The target is a bacterial HTH IS408-type domain-containing protein, possibly just one domain of it: MATKRIAMRQLREILRLRLHAKLSMRQIKDSLRLSLGAIQKAVSKAEELDLHWDTIEQLDNTQLAAKIYPQADSVKSSTKVLPDWVEVYQELQI

The starting binder was an antibody Fv: VH: EVQLVESGGGLVQPGGSLRLSCAASGFTISDYYIHWVRQAPGKGLEWVARIYPRSGTTRYADSVKGRFTISADTSKNTAYLQMNSLRAEDTAVYYCSRTLSERVAVLAVWGQGTLVTVSS VL: DIQMTQSPSSLSASVGDRVTITCRASQDILSLLAWYQQKPGKAPKLLIYSAYKLQSGVPSRFSGSRSGTDFTLTISSLQPEDFATYYCQQYLSIPRTFGQGTKVEIK

In silico complex, binder last:
Amino acid sequence: MATKRIAMRQLREILRLRLHAKLSMRQIKDSLRLSLGAIQKAVSKAEELDLHWDTIEQLDNTQLAAKIYPQADSVKSSTKVLPDWVEVYQELQI
Amino acid sequence: EVQLVESGGGLVQPGGSLRLSCAASGFTISDYYIHWVRQAPGKGLEWVARIYPRSGTTRYADSVKGRFTISADTSKNTAYLQMNSLRAEDTAVYYCSRTLSERVAVLAVWGQGTLVTVSS
Amino acid sequence: DIQMTQSPSSLSASVGDRVTITCRASQDILSLLAWYQQKPGKAPKLLIYSAYKLQSGVPSRFSGSRSGTDFTLTISSLQPEDFATYYCQQYLSIPRTFGQGTKVEIK
């Protein structure tokens, strides 16, 4: 199964649609054409961390991604950064 | 009028239990995070617990984990703090509080508080 | 946990004075800092949130500022109703933590 990828800008948009615009998970899926699993993972992590929309607004995309997708293993790293953060398929060497 | 009213405080012996209530009016608690904050006599403020009633998720301060349970009954528009295994250091005025809005996390709406005294 | 160190613990001032209270966070909290006023026997009252933003109904003599992890509440011209205890609170992370308070007393 290929590793799912969520661009950093898409992560912020998922959370904006859920936490600011108050859309349902299905509406977000239809709007962004992402899997419900990817959306649910991001939303659940934000709730676990008590990230409200006013908090998320103060984080840049890198800080937000680091909070939602913490380092899962130490051998992954990526130096690739897309111009508009459309894709965050990074492997972090830690 | 947006309002929170705490009740259920009183005198209890160490090891005892109390259940505090936080009755909300003027808004629907399922839309907001609800917190408990306490203040020991002559002391500062200490965060205790919070619930998001729509999802039922909870968080607790380490000092109360395993002893206190925050809950909500959305049909009664009321949050609760069940306090078990009470200790002298739990003596405080207990406030419930609501976030400023559904999107802004600062605590803006406060009740008047209810006093819990844990003493032999 | 994020520690909030507030100073001074108390101060005496006269009506009309400019009062400054400081609060230092033990780590970066962005601008997710609130200032509360509390009078004896009363619940805390929100004055400032997001470090800078004045809560509705709060007089414009209250203001907040930030420099890194140092936060300041300023009362530009102290009024009789401003004698109270003031608390800062960070709300970036759980547990939410408060400064120990600053009591502002009449001179």

The site centred on the target's acidic stretch from Glu47 to Asp54, where a loop carrying Asp50 and His52 joins two helices. It also took in Arg18 to Lys22, along with Thr55, Gln58 and their neighbours. Binder residues below are marked VH or VL, and unmarked ones belong to the target. Numbering runs sequentially along each chain, not by an antibody scheme. All structures were predicted, and every effect came from comparing modelled interfaces, not from measurement.

## Variant 1

VL Ser31Gln + VL Ser50Ala changed two serines beside Gln58. The first made a backbone hydrogen bond to it, and the second only grazed it. Predicted affinity decreased.

VL Gln31 kept the backbone bond but added nothing, while VL Ala50 had no lasting contact. These small differences did not clearly explain the loss.

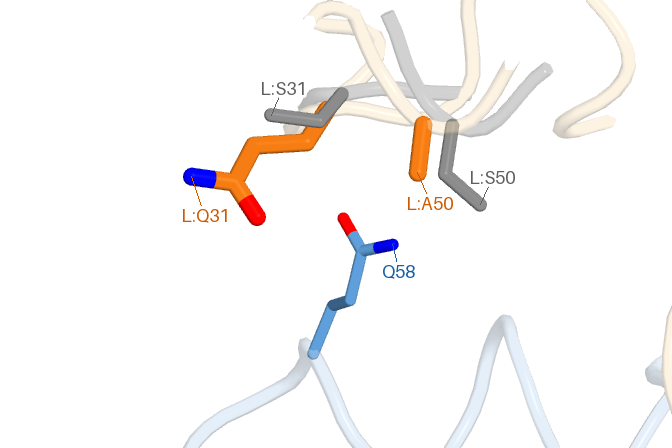
VL Ser31Gln + VL Ser50Ala beside Gln58, with old side chains in gray, new ones in orange and target residues in blue. Each close-up shows one of several predicted models, with close polar atoms joined by dashes; a bond that most other predictions lack is treated as absent in the text.

## Variant 2

In VH Arg50Gly + VL Ser31Arg, the outgoing arginine had formed a salt bridge with Asp50 and a hydrogen bond to the Glu47 backbone. The serine had its backbone bond to Gln58. The pair underperformed the starting design in silico.

VH Gly50 made no steady contact, while VL Arg31 kept the bond and packed against Gln58. That packing probably could not make up for removing a positive charge from an acidic patch.

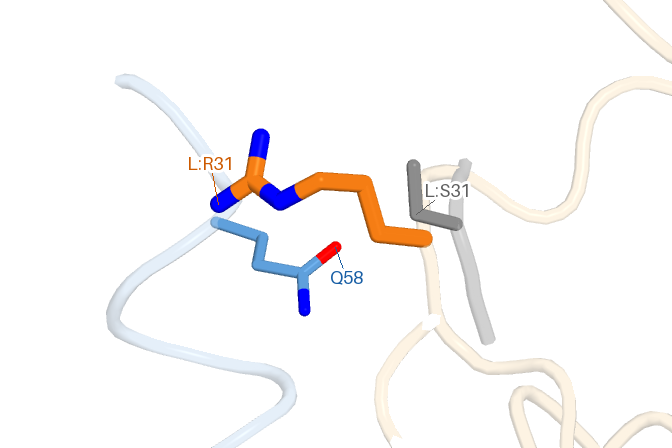
VL Ser31Arg beside Gln58.

## Variant 3

VH Glu102Pro + VH Val104Ile + VL Leu30Pro replaced a glutamate salt-bridged to Lys22, a valine resting on Asp54, and a leucine lying against Gln58 and Leu59. Predicted affinity increased, making this the best design so far.

VH Pro102 made a backbone hydrogen bond to Lys22, VH Ile104 stayed on Asp54, and VL Pro30 kept only Gln58. Hydrogen bonds appeared from VL Asp28 to Gln63 and from VL Ser50 to Gln58. VH Tyr33 gained packing on Asp50, though VH Arg103 lost its packing on Trp53. The prolines may have steadied their loops, but no substitution could be credited alone.

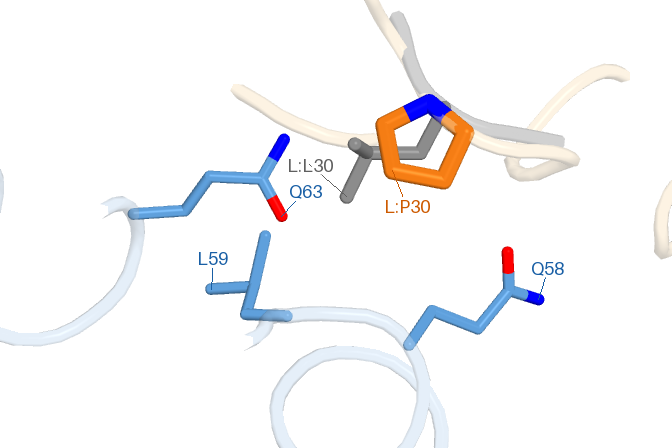
VL Leu30Pro with Gln58, Leu59 and Gln63.

## Variant 4

VH Thr99Pro altered a residue at the base of CDR-H3 that only brushed His52. It outperformed variant 3 in silico and was carried forward.

The proline's own contact remained just as faint, but VH Tyr33 and VH Arg50 gained hydrogen bonds to the backbones of Glu47 and Glu48, respectively. The benefit was probably indirect: proline restricts the backbone, which may have seated the surrounding loops better.

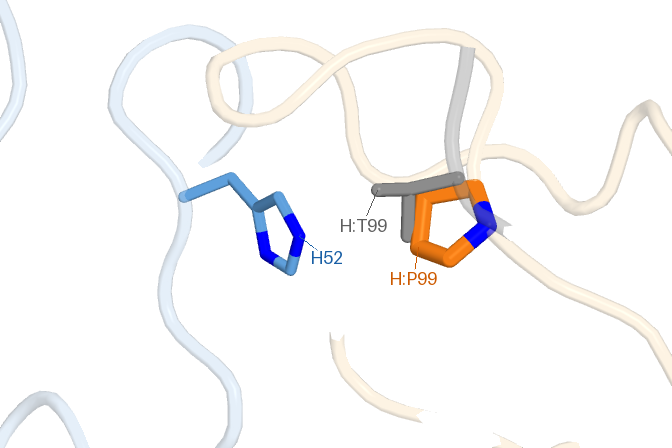
VH Thr99Pro near His52.

## Variant 5

VL Leu32Glu put an acid in place of a CDR-L1 leucine packed against Thr55 and Gln58. Relative to variant 4, predicted affinity decreased.

The glutamate kept that packing and hydrogen-bonded to Thr55, but it sat close to Asp54. Repulsion between the two carboxylates likely outweighed the new bond.

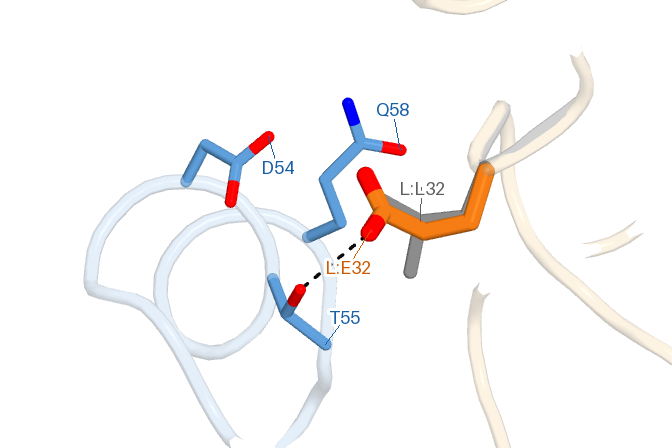
VL Leu32Glu with Asp54, Thr55 and Gln58.

## Variant 6

VL Ser93Gly removed a CDR-L3 side chain at a position that hydrogen-bonded to Lys67. Predicted affinity was essentially unchanged, and variant 4 stayed in place.

The glycine lost the bond, while neighbouring VL Ile94 picked up packing on Leu49. Either the two effects cancelled, or the bond was worth little, as is common for bonds that compete with water.

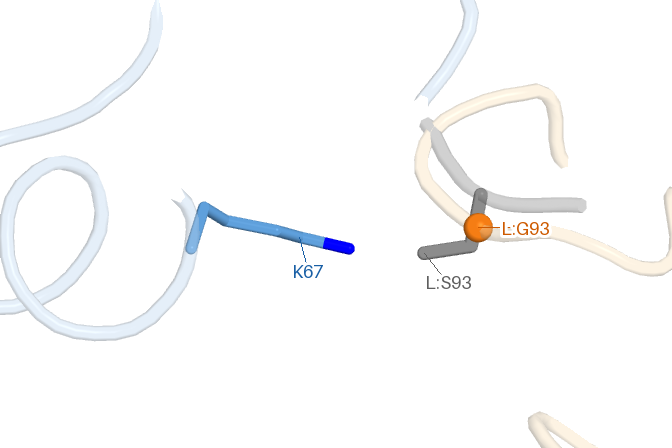
VL Ser93Gly near Lys67.

## Variant 7

VH Arg50Tyr exchanged the CDR-H2 arginine that now bonded to the Glu47 and Glu48 backbones as well as pairing with Asp50. It underperformed the best design so far in silico.

The tyrosine hydrogen-bonded to the backbones of all three residues, and VH His35 gained a bond to Asp50, but the salt bridge was gone. This suggested that neutral hydrogen bonds were a poor replacement for positive charge here.

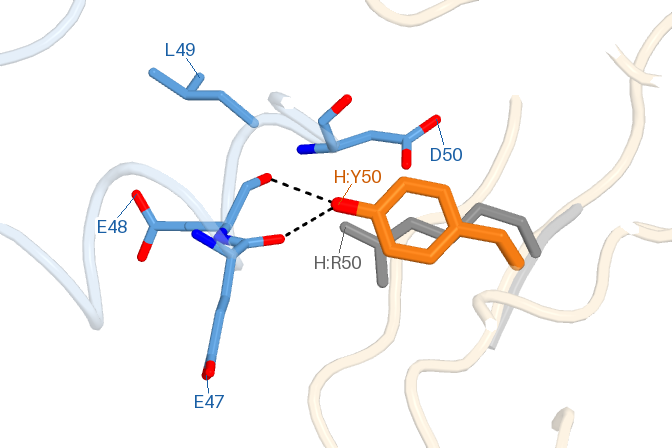
VH Arg50Tyr with Glu47, Glu48, Leu49 and Asp50.

## Variant 8

VH Arg50Met + VH Ser101Asn replaced the same salt-bridging arginine and a CDR-H3 serine in faint contact with His52. Predicted affinity decreased sharply against variant 4.

The methionine only packed on Asp50, and the asparagine remained marginal. VH His35 and VL Arg96 gained contacts with Asp50, but VH Tyr33 lost its bond to Glu47 and VH Arg103 its packing on Lys22. Losing both the arginine's charge and its hydrogen bonds was a plausible cause, although the asparagine may have contributed.

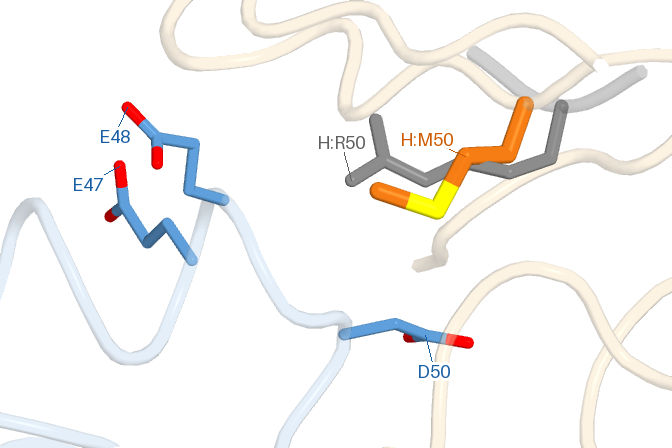
VH Arg50Met with Glu47, Glu48 and Asp50.

## Variant 9

VH Arg59Phe + VH Pro102Phe introduced two aromatic rings. The CDR-H2 arginine had held Glu48 through a salt bridge, packing and a bond to its backbone, while the proline by now only skimmed Lys22 and His52. The pair outperformed variant 4 in silico and became the best design so far.

VH Phe59 made no steady contact, but VH Phe102 lay against Leu19 and Lys22, and VL Ile94 reached Leu49. VH Arg50 lost its bond to Glu47, and VH Arg103 came off Lys22. Covering the leucine and the lysine's aliphatic stem may have outweighed the losses, though neither substitution was tested alone.

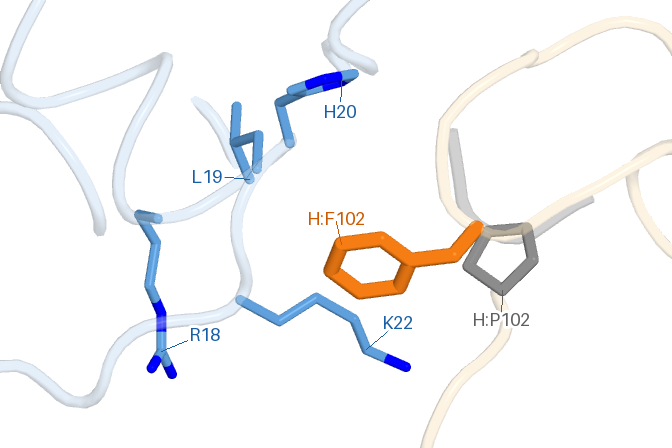
VH Pro102Phe with Arg18, Leu19, His20 and Lys22.

## Variant 10

VH Ser55Asp + VL Arg96Thr changed a CDR-H2 serine lightly touching Glu47 and a CDR-L3 arginine lightly touching Asp50. The result was a large decrease in predicted affinity.

The aspartate brought negative charge next to Glu47, and the threonine had no stable contact. VH Tyr33 and VH Tyr52 stopped packing on Glu47, as did VH Arg50 on Asp50. Both substitutions made the binder more negative opposite an acidic surface, which probably loosened the whole patch.

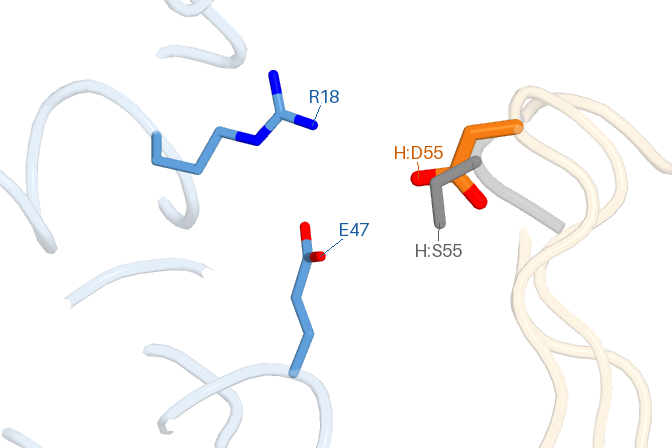
VH Ser55Asp with Arg18 and Glu47, the old binder overlaid on the new pose.

## Variant 11

VH Asp31Glu lengthened a CDR-H1 residue that had no consistent target contact. It performed about as well as variant 9 in silico and was not kept.

The glutamate just reached Lys22 without forming a salt bridge, so this conservative swap was probably too peripheral to matter.

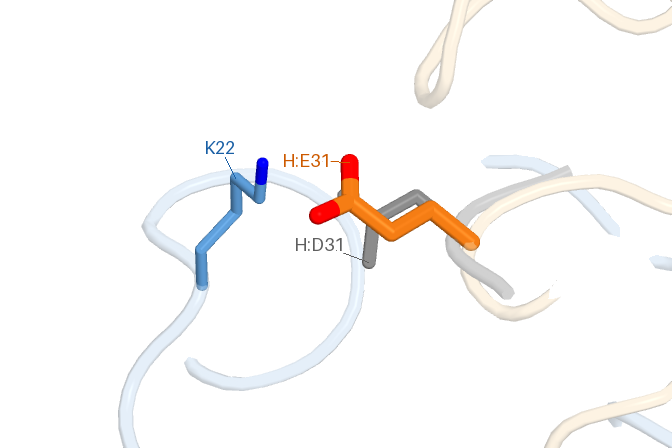
VH Asp31Glu near Lys22.

## Variant 12

VH Tyr33His shrank a CDR-H1 ring that packed on Glu47, Asp50 and His52 and bonded to the Glu47 backbone. Predicted affinity held roughly level, so the tyrosine stayed.

The histidine gave up packing on Glu47, kept the other contacts and added a hydrogen bond to Asp50. That appeared to be an even trade.

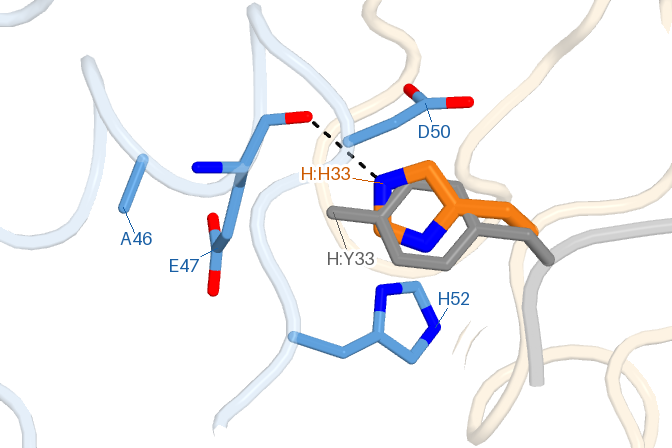
VH Tyr33His with Ala46, Glu47, Asp50 and His52.

## Variant 13

VH Phe102Ile + VH Arg103Ser + VH Ile104Val trimmed three consecutive CDR-H3 side chains. The phenylalanine had covered Leu19 and Lys22, the arginine had packed on and bonded to His20, and the isoleucine had rested on Asp54. Together they underperformed variant 9 in silico.

VH Ile102 lost Leu19. VH Ser103 kept a hydrogen bond to His20 and the main-chain bonds with Trp53 and Asp54, but no longer packed on His20 or bonded to its backbone. VH Val104 still met Asp54. Thinner coverage of Leu19 and His20 was the likely cost.

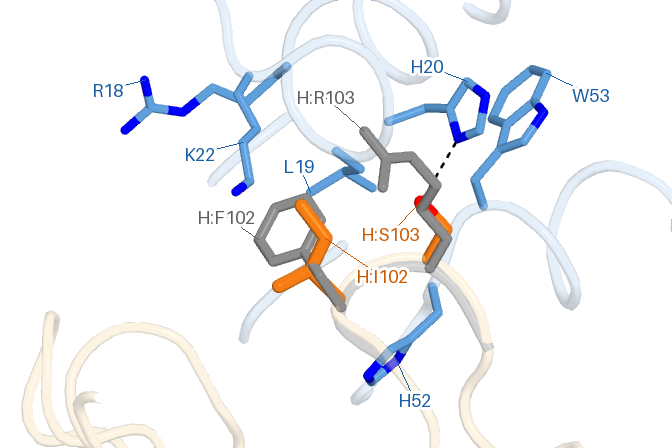
VH Phe102Ile + VH Arg103Ser with Leu19, His20, Lys22 and Trp53 among the surrounding residues.

## Variant 14

VH Pro99Ile revisited the base of CDR-H3, where the proline made only glancing contact with His52. Predicted affinity decreased.

The isoleucine touched His52 no more firmly. VH Tyr33 lost its bond to Glu47 and its packing on Glu47 and Asp50, although VH Arg50 and VH Ser55 gained bonds to Glu47 and VL Leu32 met Asp54. With both threonine and isoleucine trailing proline, backbone shape seemed to be what mattered here.

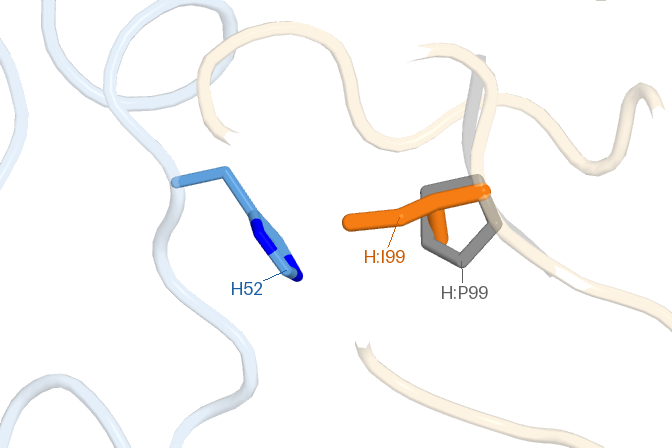
VH Pro99Ile near His52.

## Variant 15

VH Tyr33Trp + VH Arg54Lys + VH Thr57His enlarged the ring lying on Glu47, Asp50 and His52 and changed two CDR-H2 residues. The arginine had grazed Arg18, and the threonine Glu47 and Glu48. In silico, the combination underperformed the best design so far.

VH Trp33 kept the packing and bonded to Asp50 instead of the Glu47 backbone, while VH His57 packed on Glu47 and Glu48. However, VH Lys54 sat near the similarly charged Arg18, and VH Arg50 lost its salt bridge with Asp50. Either electrostatic change could have been responsible.

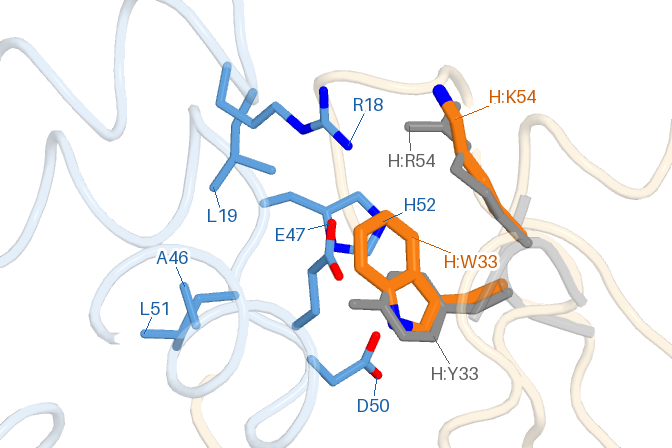
VH Tyr33Trp + VH Arg54Lys with nearby residues including Arg18, Glu47, Asp50 and His52.

## Variant 16

VH His35Asn replaced a CDR-H1 histidine at the edge of contact with Asp50. There was no clear change in predicted affinity, and the substitution was not retained.

The asparagine did not engage the target, while VH Arg50 regained its bond to the Glu47 backbone. The histidine had probably contributed little directly.

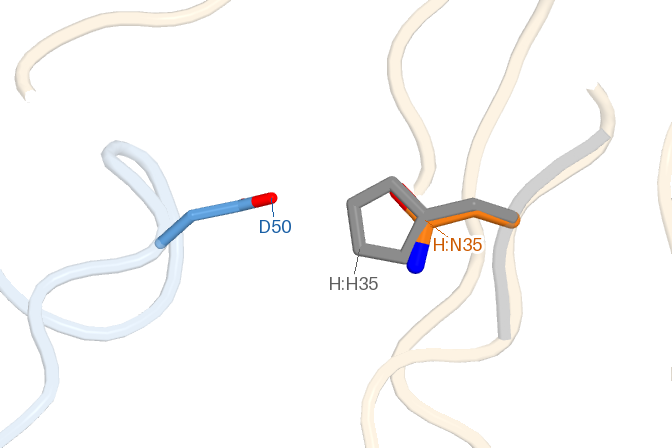
VH His35Asn near Asp50.

## The final design

Variant 9 was the best overall: VH: EVQLVESGGGLVQPGGSLRLSCAASGFTISDYYIHWVRQAPGKGLEWVARIYPRSGTTFYADSVKGRFTISADTSKNTAYLQMNSLRAEDTAVYYCSRPLSFRIAVLAVWGQGTLVTVSS VL: DIQMTQSPSSLSASVGDRVTITCRASQDIPSLLAWYQQKPGKAPKLLIYSAYKLQSGVPSRFSGSRSGTDFTLTISSLQPEDFATYYCQQYLSIPRTFGQGTKVEIK

It differed from the start by VH Arg59Phe + VH Thr99Pro + VH Glu102Phe + VH Val104Ile + VL Leu30Pro. It far outperformed the starting design in silico, and its interface was predicted with confidence.

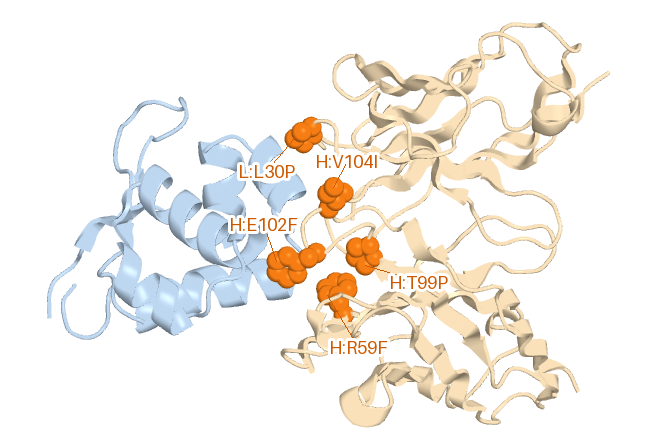
The final complex, with the target in pale blue, the binder in pale orange and side chains that differ from the start as orange spheres.

## What this target wants

The predictions favored positive charge facing Asp50, supplied by VH Arg50: every variant that lost this salt bridge underperformed. Beside it, they favored a hydrogen-bonding ring at VH 33, with tyrosine and histidine about equal.

In CDR-H3, they favored proline at VH 99, probably for loop shape. They also favored the large side chains of VH Phe102 and VH Arg103 over Leu19, His20 and Lys22, although that evidence came from combined substitutions. The loop's backbone bonded to Trp53 and Asp54, with VH Ile104 and VH Ala105 packed on Asp54 and His52. Nonpolar VL Pro30 and VL Leu32 covered the Thr55 and Gln58 patch, and VL Ile94 covered Leu49 and Asp50.

The main thing to avoid was making the binder more negative near Glu47, Asp50 or Asp54, and a positive charge close to Arg18 was also suspect. The contacts of VH Arg59 with Glu48 and VL Ser93 with Lys67 appeared expendable, and extra hydrogen bonds did not rescue predicted affinity when the charges at the centre of the site were poorly matched.